Nanobody design against a Negativicutes DUF4280 domain-containing protein

The target is a DUF4280 domain-containing protein from Negativicutes, and the binder is a nanobody, numbered sequentially along the chain shown.

Target sequence: MSKEYMTAMAMIKCSGATAPVPIPIQCPISHGVISCKTHLPLLNANDHIPLTNIMAFGTCKLIPPTPAGPAPCVPAIIMAWKSCDMHYFVGGAPALTKDSFLTCTFGGTIKFQ

Starting nanobody sequence: EVQLQASGGGLVQAGGSLRLSCAASGRTSRIVAMAWFRQAPGKEREFVTAIGRNPDQTSYTDSVKGRFTISRDNAKNTVYLEMNSLKPEDTAVYYCATVLAGRGVHVDDPSSFEYWGQGTQVTVSS

Predicted complex (target, then binder):
């Protein structure tokens, strides 16, 4: 059974976000592999860079609140994606699947919807 | 064109260690993955391990996890395979292989790899 590989613009959500609104993951520079289904670039385990791949999820319930309200999301991701397909490399790194996830240093988990 | 030179094989007692090297030369800047395969007499070439561009993006066949470690030195365009706790069933010719940028790579499938080294013999005596 072939796995479904994740592409740019796939929707992601963070468990720490105050609102349950998913955002699209970005891949501004393709790794050279395009999905036949979506015609969008495939992602790999390195696509975890704040403000390049992972945009802010609005406000965060895991960062201490400010006097003005809940803290803005500051994606603090230092580890590569987990649960990737270790048998299929895209751009020299394992491809992401539906089961792939990131953890934010503030304790949030980022997953595909 | 990429040329691969595998070295470091030899005869070792069970439980011993060896370090294999695979030096790449030629148009190495486009290399996206390097892998080790092995072939025992009368068997098909089988996947051992692969490494991507990032040193922590590695894959291992189950039978070598915890015993073998792949690493790379990008300045030397060389990949290393540290083999520890060697067993007689690890006896094989070990081949390194690589593929250049431009497509996805099934790292456990020999047909995905474009360039191959000549191989180095590893023999593990009981």
């Amino acid at each position: 059974m072939s796995k479904e590989y994740m592409t740019a613009m796939a929707m992601i959500k963070c468990s720490g976000a105050t609102a349950p609104v998913p955002i699209p993951i970005q891949c501004p520079i393709s790794h050279g592999v395009i999905s036949c289904k979506t015609h969008l670039p495939l992602l790999n385990a390195n696509d975890h860079i704040p403000l390049t791949n992972i945009m802010a999820f609005g406000t965060c319930k895991l960062i201490p609140p400010t006097p003005a309200g809940p803290a803005p999301c500051v994606p603090a991701i230092i580890m590569a994606w987990k649960s990737c397909d270790m048998h299929y490399f895209v751009g020299g790194a394992p491809a992401l699947t539906k089961d792939s996830f990131l953890t934010c240093t503030f304790g949030g988990t980022i997953k595909f919807q | 064109e990429v040329q691969l030179q595998a070295s470091g094989g030899g005869l070792v007692q069970a439980g011993g260690s060896l370090r294999l090297s695979c030096a790449a030369s030629g148009r190495t800047s486009r290399i996206v993955a390097m892998a080790w395969f092995r072939q025992a007499p009368g068997k098909e070439r089988e996947f051992v391990t692969a490494i991507g561009r990032n040193p922590d993006q590695t894959s291992y066949t189950d039978s070598v996890k915890g015993r073998f470690t792949i690493s790379r030195d990008n300045a030397k365009n060389t990949v290393y395979l540290e083999m520890n706790s060697l067993k007689p069933e690890d006896t094989a010719v070990y081949y390194c292989a690589t593929v250049l940028a431009g497509r996805g790579v099934h790292v456990d499938d020999p047909s995905s790899f474009e360039y191959w080294g000549q191989g180095t013999q590893v023999t593990v005596s009981s």

All structures here are computed, and so are the changes in binding, which reflect how well a structure prediction model rates each variant's interface; nothing has been measured.

The first step combines three mutations: arginine 53 to leucine in CDR2, and glycine 102 to serine and valine 105 to tyrosine in CDR3. The triple variant is predicted to destabilize the complex, so the starting sequence remains the working design. There, the backbones of binder Arg53 and Val105 hydrogen-bond to the backbones of target Gly92 and Phe89, while Gly102 only grazes target Gly32. The model finds no reliable pose for the variant, so its new contacts can't be read. Tyrosine's bulk at 105 may be hard to fit, but the three changes are not separated.

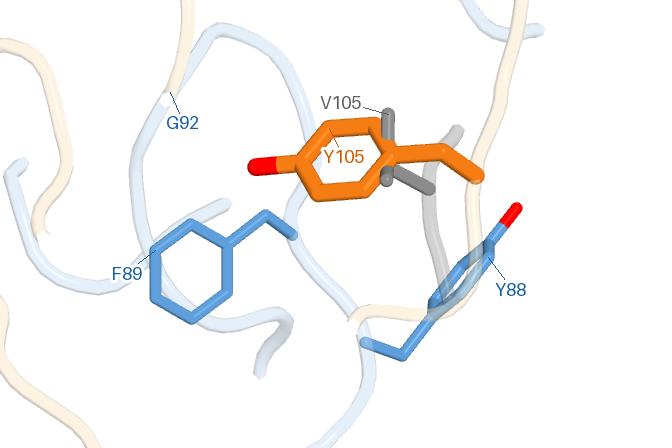
Valine 105 to tyrosine, with the old side chain gray, the new one orange and target residues Tyr88, Phe89 and Gly92 blue; the variant is laid onto the earlier design's pose. These views use one predicted model apiece and draw its polar contacts as dashes; the description keeps to bonds found in a majority of the models.

The next step changes valine 32 to phenylalanine in CDR1, asparagine 54 to leucine in CDR2 and valine 107 to isoleucine in CDR3. By the model, this variant is less likely to bind, and it is set aside. Val107 is the main contact of the three: its backbone hydrogen-bonds to that of target His87, and its side chain lies against His87 and Phe89. Val32 and Asn54 make only light contact, with target Gly91 and Gly92 and with target Asn46. With no dependable pose for the variant, the contacts don't say which mutation does the harm.

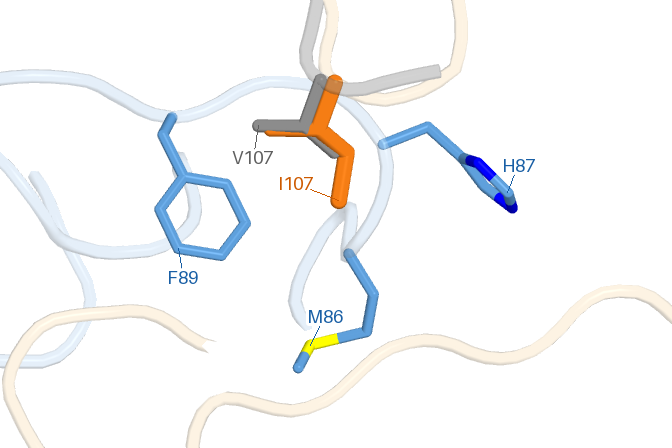
Valine 107 to isoleucine, shown with target residues Met86, His87 and Phe89.

Two neighbors in CDR3 change in the third step: valine 107 to alanine and aspartate 108 to leucine. The pair is computed to be unfavorable, and the working design stays as it was. Val107 again loses its modelled place against target His87 and Phe89, while Asp108 had only brushed His87. Alanine is smaller than valine and probably fills less of the space beside those two target residues, though leucine 108 could equally be at fault.

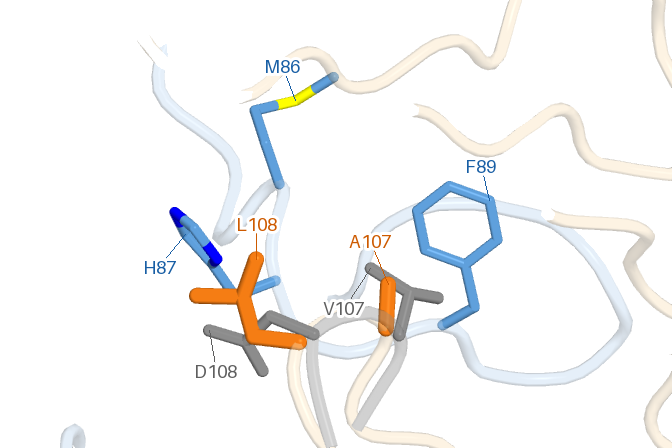
Valine 107 to alanine and aspartate 108 to leucine near target residues Met86, His87 and Phe89, with the variant laid onto the earlier design's pose.

A further step joins arginine 53 to glutamine, serine 59 to aspartate and aspartate 108 to glycine. It is predicted to destabilize the complex, and none of the three is kept. In the working design, the side chain of Ser59, in CDR2, hydrogen-bonds to the backbone of target Met86 and touches that residue. Aspartate is larger and charged, which may suit a spot beside methionine poorly. The variant has no trustworthy pose, however, and the mutations at 53 and 108 came along with it.

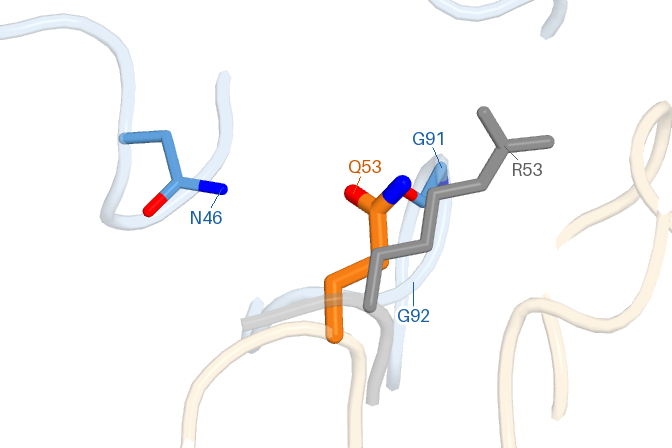
Arginine 53 to glutamine, shown with target residues Asn46, Gly91 and Gly92.

The fifth step puts lysine at two adjacent CDR2 positions: arginine 53 to lysine and asparagine 54 to lysine. The double variant is predicted to stabilize the complex and becomes the working design. Lys53 keeps the backbone hydrogen bond to target Gly92 and now also rests against that glycine. Lys54 lies against target Asn46, which Asn54 had only grazed. The longer side chain at 54 plausibly reaches its polar neighbor better, but the gain belongs to the pair.

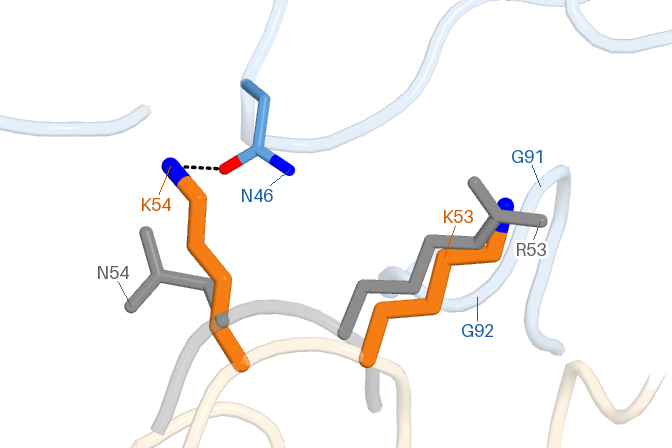
Arginine 53 to lysine and asparagine 54 to lysine, shown with target residues Asn46, Gly91 and Gly92.

Next, serine 59 becomes tryptophan and histidine 106, in CDR3, becomes tyrosine. The model rates this variant less likely to bind, so the lysine pair goes forward without it. Trp59 gains broad contact with target Met86, Phe89, Ala93 and Pro94, and Tyr106 covers target Tyr88 as His106 did. Yet the whole pose shifts. Lys53 loses its backbone hydrogen bond to Gly92, Lys54 leaves Asn46 and Gln57 leaves Ala93, while Val32 and Ala33 settle on the target's glycines. The bulk of tryptophan probably costs more than its new contacts return.

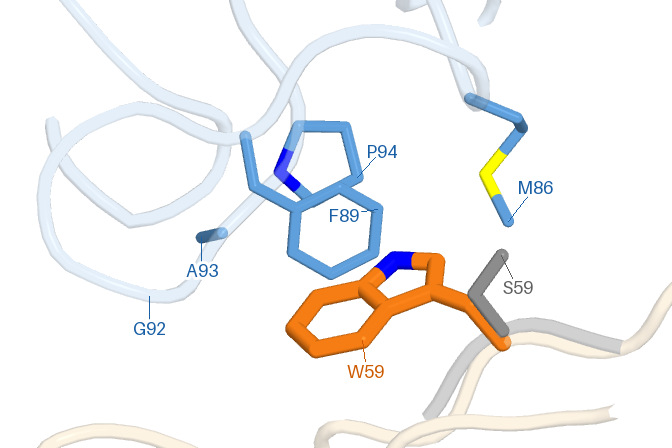
Serine 59 to tryptophan with target residues Met86, Phe89, Gly92, Ala93 and Pro94, the old binder laid onto the new pose.

Lysine 53 to leucine and valine 105 to leucine make up the following step. Together they are computed to be strongly unfavorable, and the working design is unchanged. Both positions hold backbone hydrogen bonds, 53 to target Gly92 and 105 to target Phe89, and the model no longer places either with confidence. Leucine is greasy like valine but larger, so size may matter at 105. Losing the charged lysine at 53 is another possible cause.

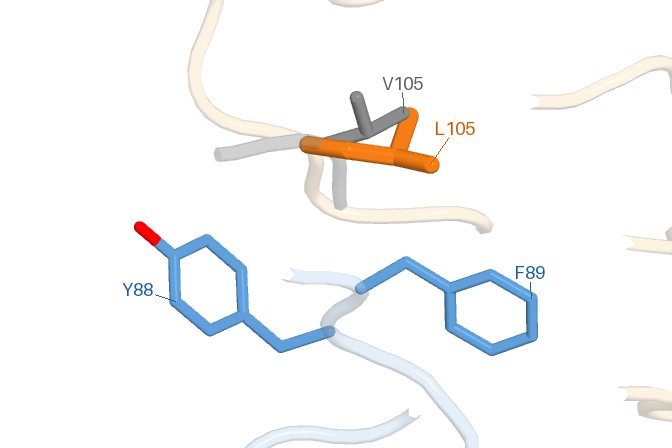
Valine 105 to leucine beside target residues Tyr88 and Phe89, with the variant laid onto the earlier design's pose.

In the eighth step, valine 32 changes to threonine and histidine 106 to tyrosine. This pairing is more likely to bind, by the model, and both mutations are carried forward. Thr32 now sits against target Gly91, where Val32 had merely grazed Gly92. Tyr106 keeps the contact with target Tyr88, presumably ring against ring. The same tyrosine was present in the unfavorable variant with Trp59, so it is evidently not harmful in itself, but its share of this gain is unknown.

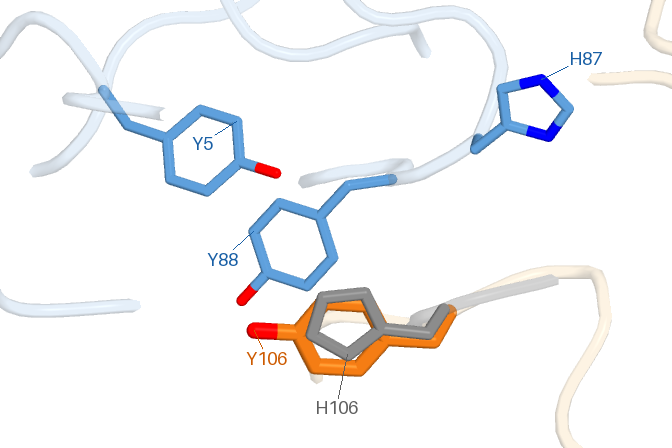
Histidine 106 to tyrosine, shown with target residues Tyr5, His87 and Tyr88.

Lysine 53 to tryptophan, lysine 54 to arginine and glycine 104 to alanine are tried together next. The predicted effect is a large destabilization, and the working design stands. Lys54 had been resting on target Asn46, and Gly104, in CDR3, had lightly touched target Val33, Tyr88 and Phe89. None of this can be traced in the variant, which lacks a reliable pose. Tryptophan is a very bulky replacement at 53 and is a reasonable suspect, no more than that.

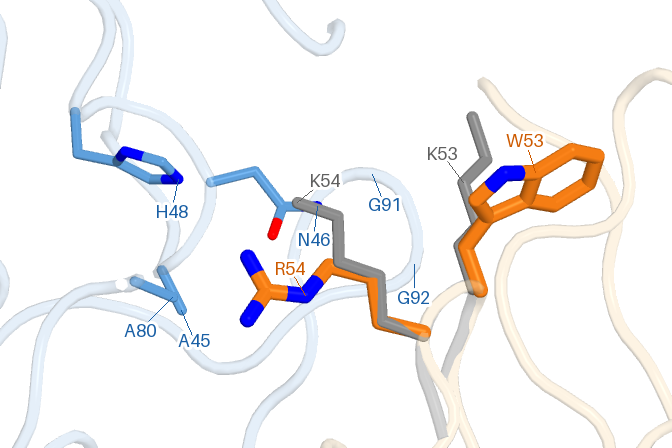
Lysine 53 to tryptophan and lysine 54 to arginine near target residues Ala45, Asn46, His48, Ala80, Gly91 and Gly92, the variant laid onto the earlier design's pose.

Glycine 104 to alanine returns in the tenth step, now beside aspartate 108 to glutamate. The model finds this pair much less likely to bind, and neither is adopted. Gly104 makes only light contact with target Val33, Tyr88 and Phe89, and Asp108 has no lasting contact at all in the working design. Both changes are small, and since the variant's pose is uncertain, the contacts leave the size of the loss unexplained.

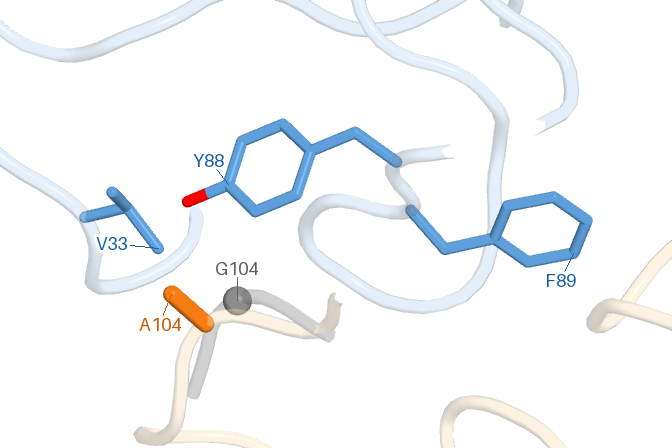
Glycine 104 to alanine near target residues Val33, Tyr88 and Phe89, with the variant laid onto the earlier design's pose.

The next step stays in CDR2, with lysine 54 to leucine and threonine 58 to phenylalanine. It is computed to be heavily unfavorable, and Lys54 and Thr58 remain. Lys54 rests on target Asn46, while Thr58 just reaches target Met86. Leucine can't offer the polar asidechain of asparagine anything but greasy contact, which may be part of the problem; the bulky Phe58 may be the rest.

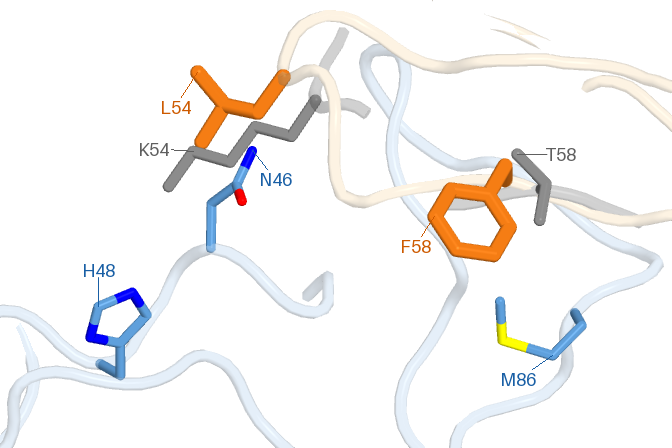
Lysine 54 to leucine and threonine 58 to phenylalanine, shown with target residues Asn46, His48 and Met86.

Two glycines are replaced in the twelfth step: glycine 52 to lysine in CDR2 and glycine 102 to tyrosine in CDR3. The variant is predicted to destabilize the complex severely and is dropped. Gly52 lies lightly against target Phe89 and Gly92, and Gly102 against target His31 and Gly32. Where glycine sits this close to the target, a large side chain probably has little room, although the model offers no firm pose to confirm it.

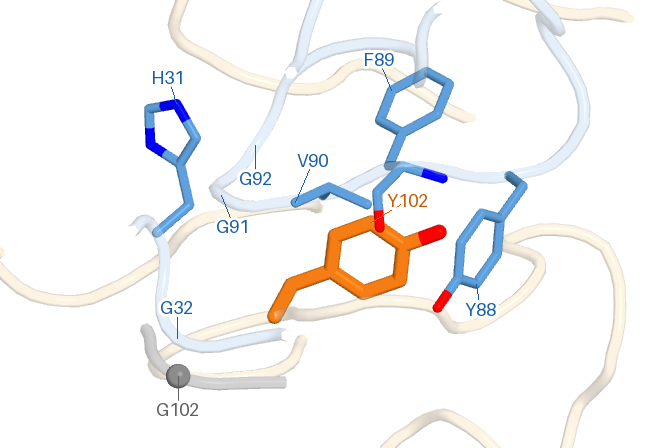
Glycine 102 to tyrosine near target residues His31, Gly32, Tyr88, Phe89, Val90, Gly91 and Gly92, the variant laid onto the earlier design's pose.

Lysine 54 to glutamate is then paired with tyrosine 106 to alanine. By the model the result is far less likely to bind, and the working design keeps both residues. This time the contacts can be read. Glu54 only grazes target Asn46, and Ala106 only grazes target His87 and Tyr88, where Tyr106 had covered Tyr88 firmly. Alanine is probably too small to cover that tyrosine, but the reversed charge at 54 could also contribute.

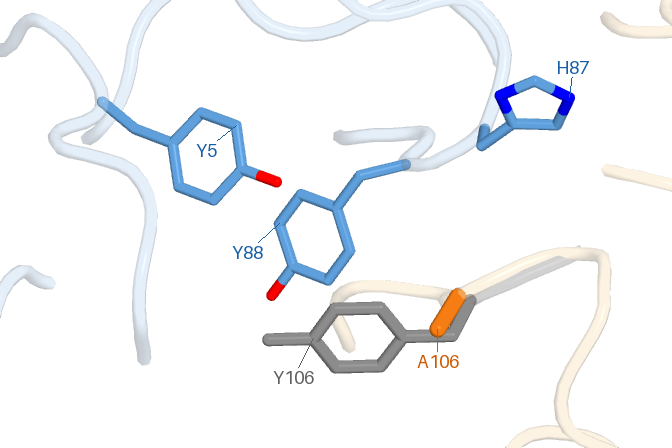
Tyrosine 106 to alanine, shown with target residues Tyr5, His87 and Tyr88.

Glycine 104 to alanine comes back once more, this time with valine 107 to proline. The combination is computed to be very unfavorable and is not kept. Val107 uses its backbone to hydrogen-bond to target His87. Proline has no backbone N–H and restricts the chain, so it may disturb this stretch of CDR3. The model settles on no dependable pose, and alanine 104 cannot be cleared or blamed from this pair.

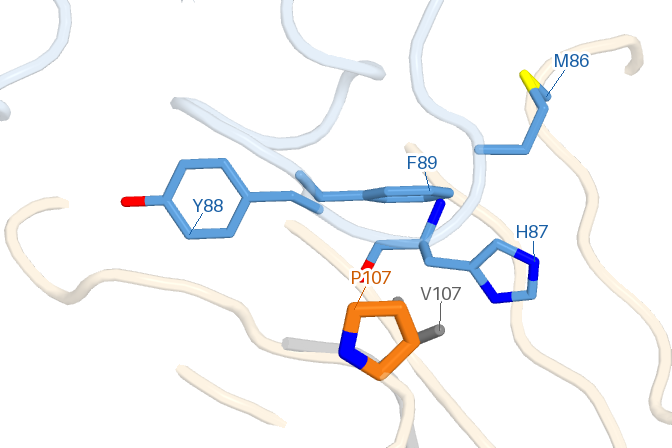
Valine 107 to proline near target residues Met86, His87, Tyr88 and Phe89, with the variant laid onto the earlier design's pose.

The fifteenth step combines lysine 53 to threonine, aspartate 108 to glutamate and phenylalanine 113 to tryptophan. It is predicted to stabilize the complex, and all three enter the working design. Thr53 keeps the backbone hydrogen bond to target Gly92, rests on that glycine and adds a hydrogen bond to target Asn46. Glu108 gains a hydrogen bond to target His87 and lies against it, perhaps because its side chain is longer than aspartate's. Residue 113, late in CDR3, has no steady target contact before or after.

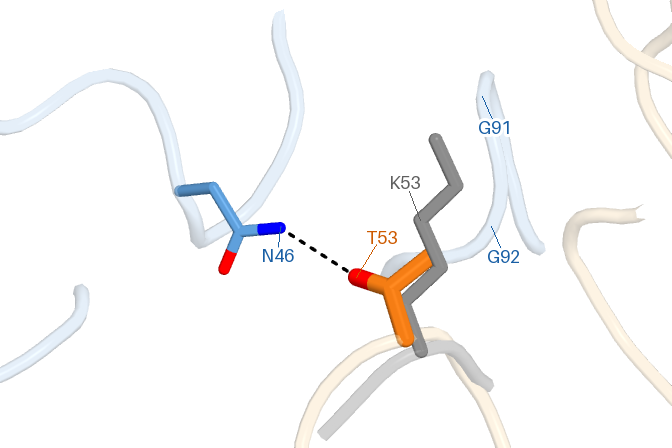
Lysine 53 to threonine, shown with target residues Asn46, Gly91 and Gly92.

Glycine 104 to alanine now appears with tyrosine 106 to isoleucine and serine 112 to glutamine. The model rates this trio more likely to bind, and it becomes the new working design. Ala104 settles against target Val33, Tyr88 and Val90, and Ile106 still covers Tyr88. Arg103 gains a backbone hydrogen bond to target Gly91 and Ala33 a contact with Phe89, though the side chain of Val105 gives up its own contact there. Residue 112 touches nothing steadily. The added methyl group at 104 likely supplies some greasy contact, but its separate effect is not known.

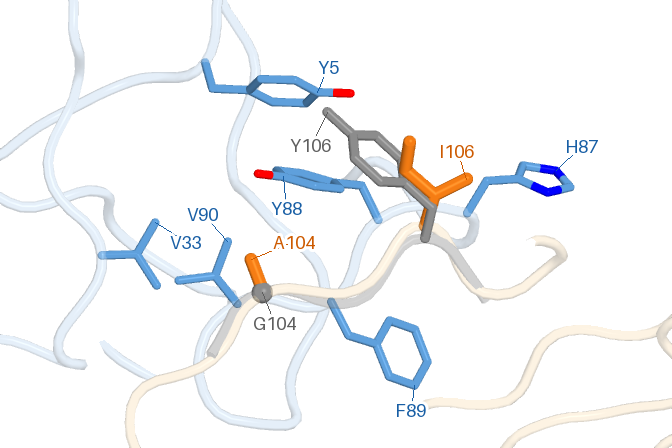
Glycine 104 to alanine and tyrosine 106 to isoleucine, shown with target residues Tyr5, Val33, His87, Tyr88, Phe89 and Val90.

Threonine 32 to methionine and glycine 102 to glutamine follow. Their joint effect is computed to be sharply unfavorable, and neither is retained. On paper the contacts look sound: Met32 still touches target Gly91, and Gln102 gains a contact with target His31. The one listed loss is Ala104's contact with target Val90. That seems too little to account for so large a drop, which the contacts therefore leave mostly unexplained.

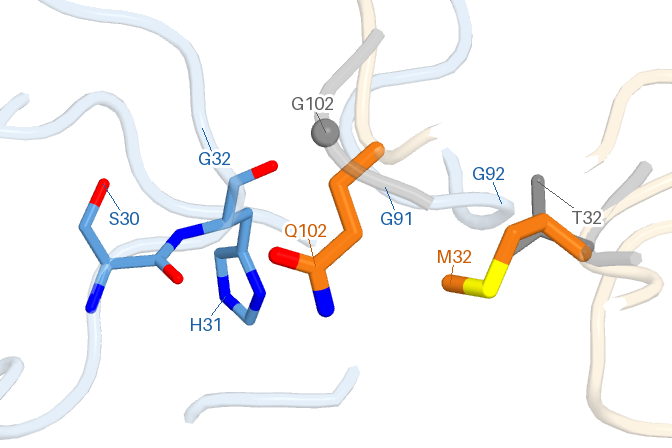
Threonine 32 to methionine and glycine 102 to glutamine, shown with target residues Ser30, His31, Gly32, Gly91 and Gly92.

Another step makes three mutations: threonine 32 to valine, threonine 53 to arginine and lysine 54 to arginine. The variant is predicted to be much less stable as a complex, and the working design is left alone. None of the three new residues keeps a steady target contact, so Thr32's place on target Gly91 and Thr53's hydrogen bonds to Asn46 and Gly92 all disappear. Val32 and Arg53 both occur in the starting nanobody, so neither rules out the original pose by itself; the contacts don't show which change tips the balance.

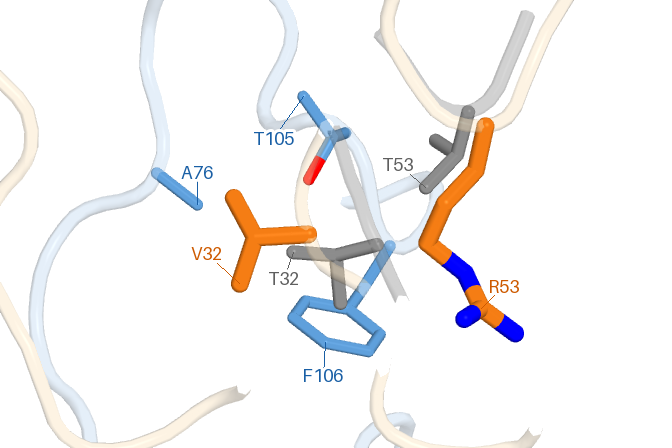
Threonine 53 to arginine and threonine 32 to valine with target residues Ala76, Thr105 and Phe106, the old binder laid onto the new pose.

The best design overall is the one formed when Ala104, Ile106 and Gln112 joined the working design. It is predicted to bind far better than the starting nanobody, through a confidently modelled interface.

Final nanobody sequence: EVQLQASGGGLVQAGGSLRLSCAASGRTSRITAMAWFRQAPGKEREFVTAIGTKPDQTSYTDSVKGRFTISRDNAKNTVYLEMNSLKPEDTAVYYCATVLAGRAVIVEDPSQWEYWGQGTQVTVSS

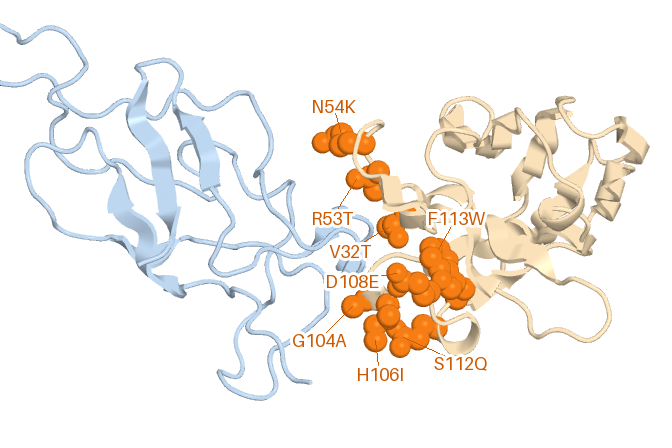
The whole final complex, with the target pale blue, the binder pale orange and the side chains that differ from the start as orange spheres.

What this target wants, as far as the predictions go, is a CDR3 that runs along its 87–91 stretch and a CDR2 that holds Asn46, Met86 and Gly92 to Pro94. In CDR3, the backbones of binder residues 103, 105 and 107 hydrogen-bond to target Gly91, Phe89 and His87. The predictions favor keeping valine at 105 and 107: tyrosine and leucine at 105, and isoleucine, alanine and proline at 107, all appear in losing variants, though always with other mutations. Position 106 needs a side chain large enough to cover target Tyr88. Histidine, tyrosine and isoleucine all do so, while alanine does not. Glutamate at 108 can engage target His87, and alanine at 104 can add greasy contact, but each also appears in losing combinations, so both seem to depend on their surroundings.

In CDR2, a small polar threonine at 53 looks best placed, serving both Asn46 and Gly92; leucine, glutamine and tryptophan there all come with losses. Lysine is the favored residue at 54, with leucine, glutamate and arginine each found in poorer variants. Serine at 59 is worth keeping for its hydrogen bond to Met86, since aspartate and tryptophan both accompany losses. Gln57, which hydrogen-bonds to Asn46 and lies on Ala93 and Pro94, is never varied, so its importance is untested. In CDR1, threonine at 32 suits the contact with Gly91.

The changes to avoid are side chains on binder Gly102, where serine, tyrosine and glutamine all coincide with losses, and probably bulk at Gly52 and Thr58. Extra contact alone is a poor guide: tryptophan at 59 gains plenty and still comes with a shifted pose and a weaker prediction.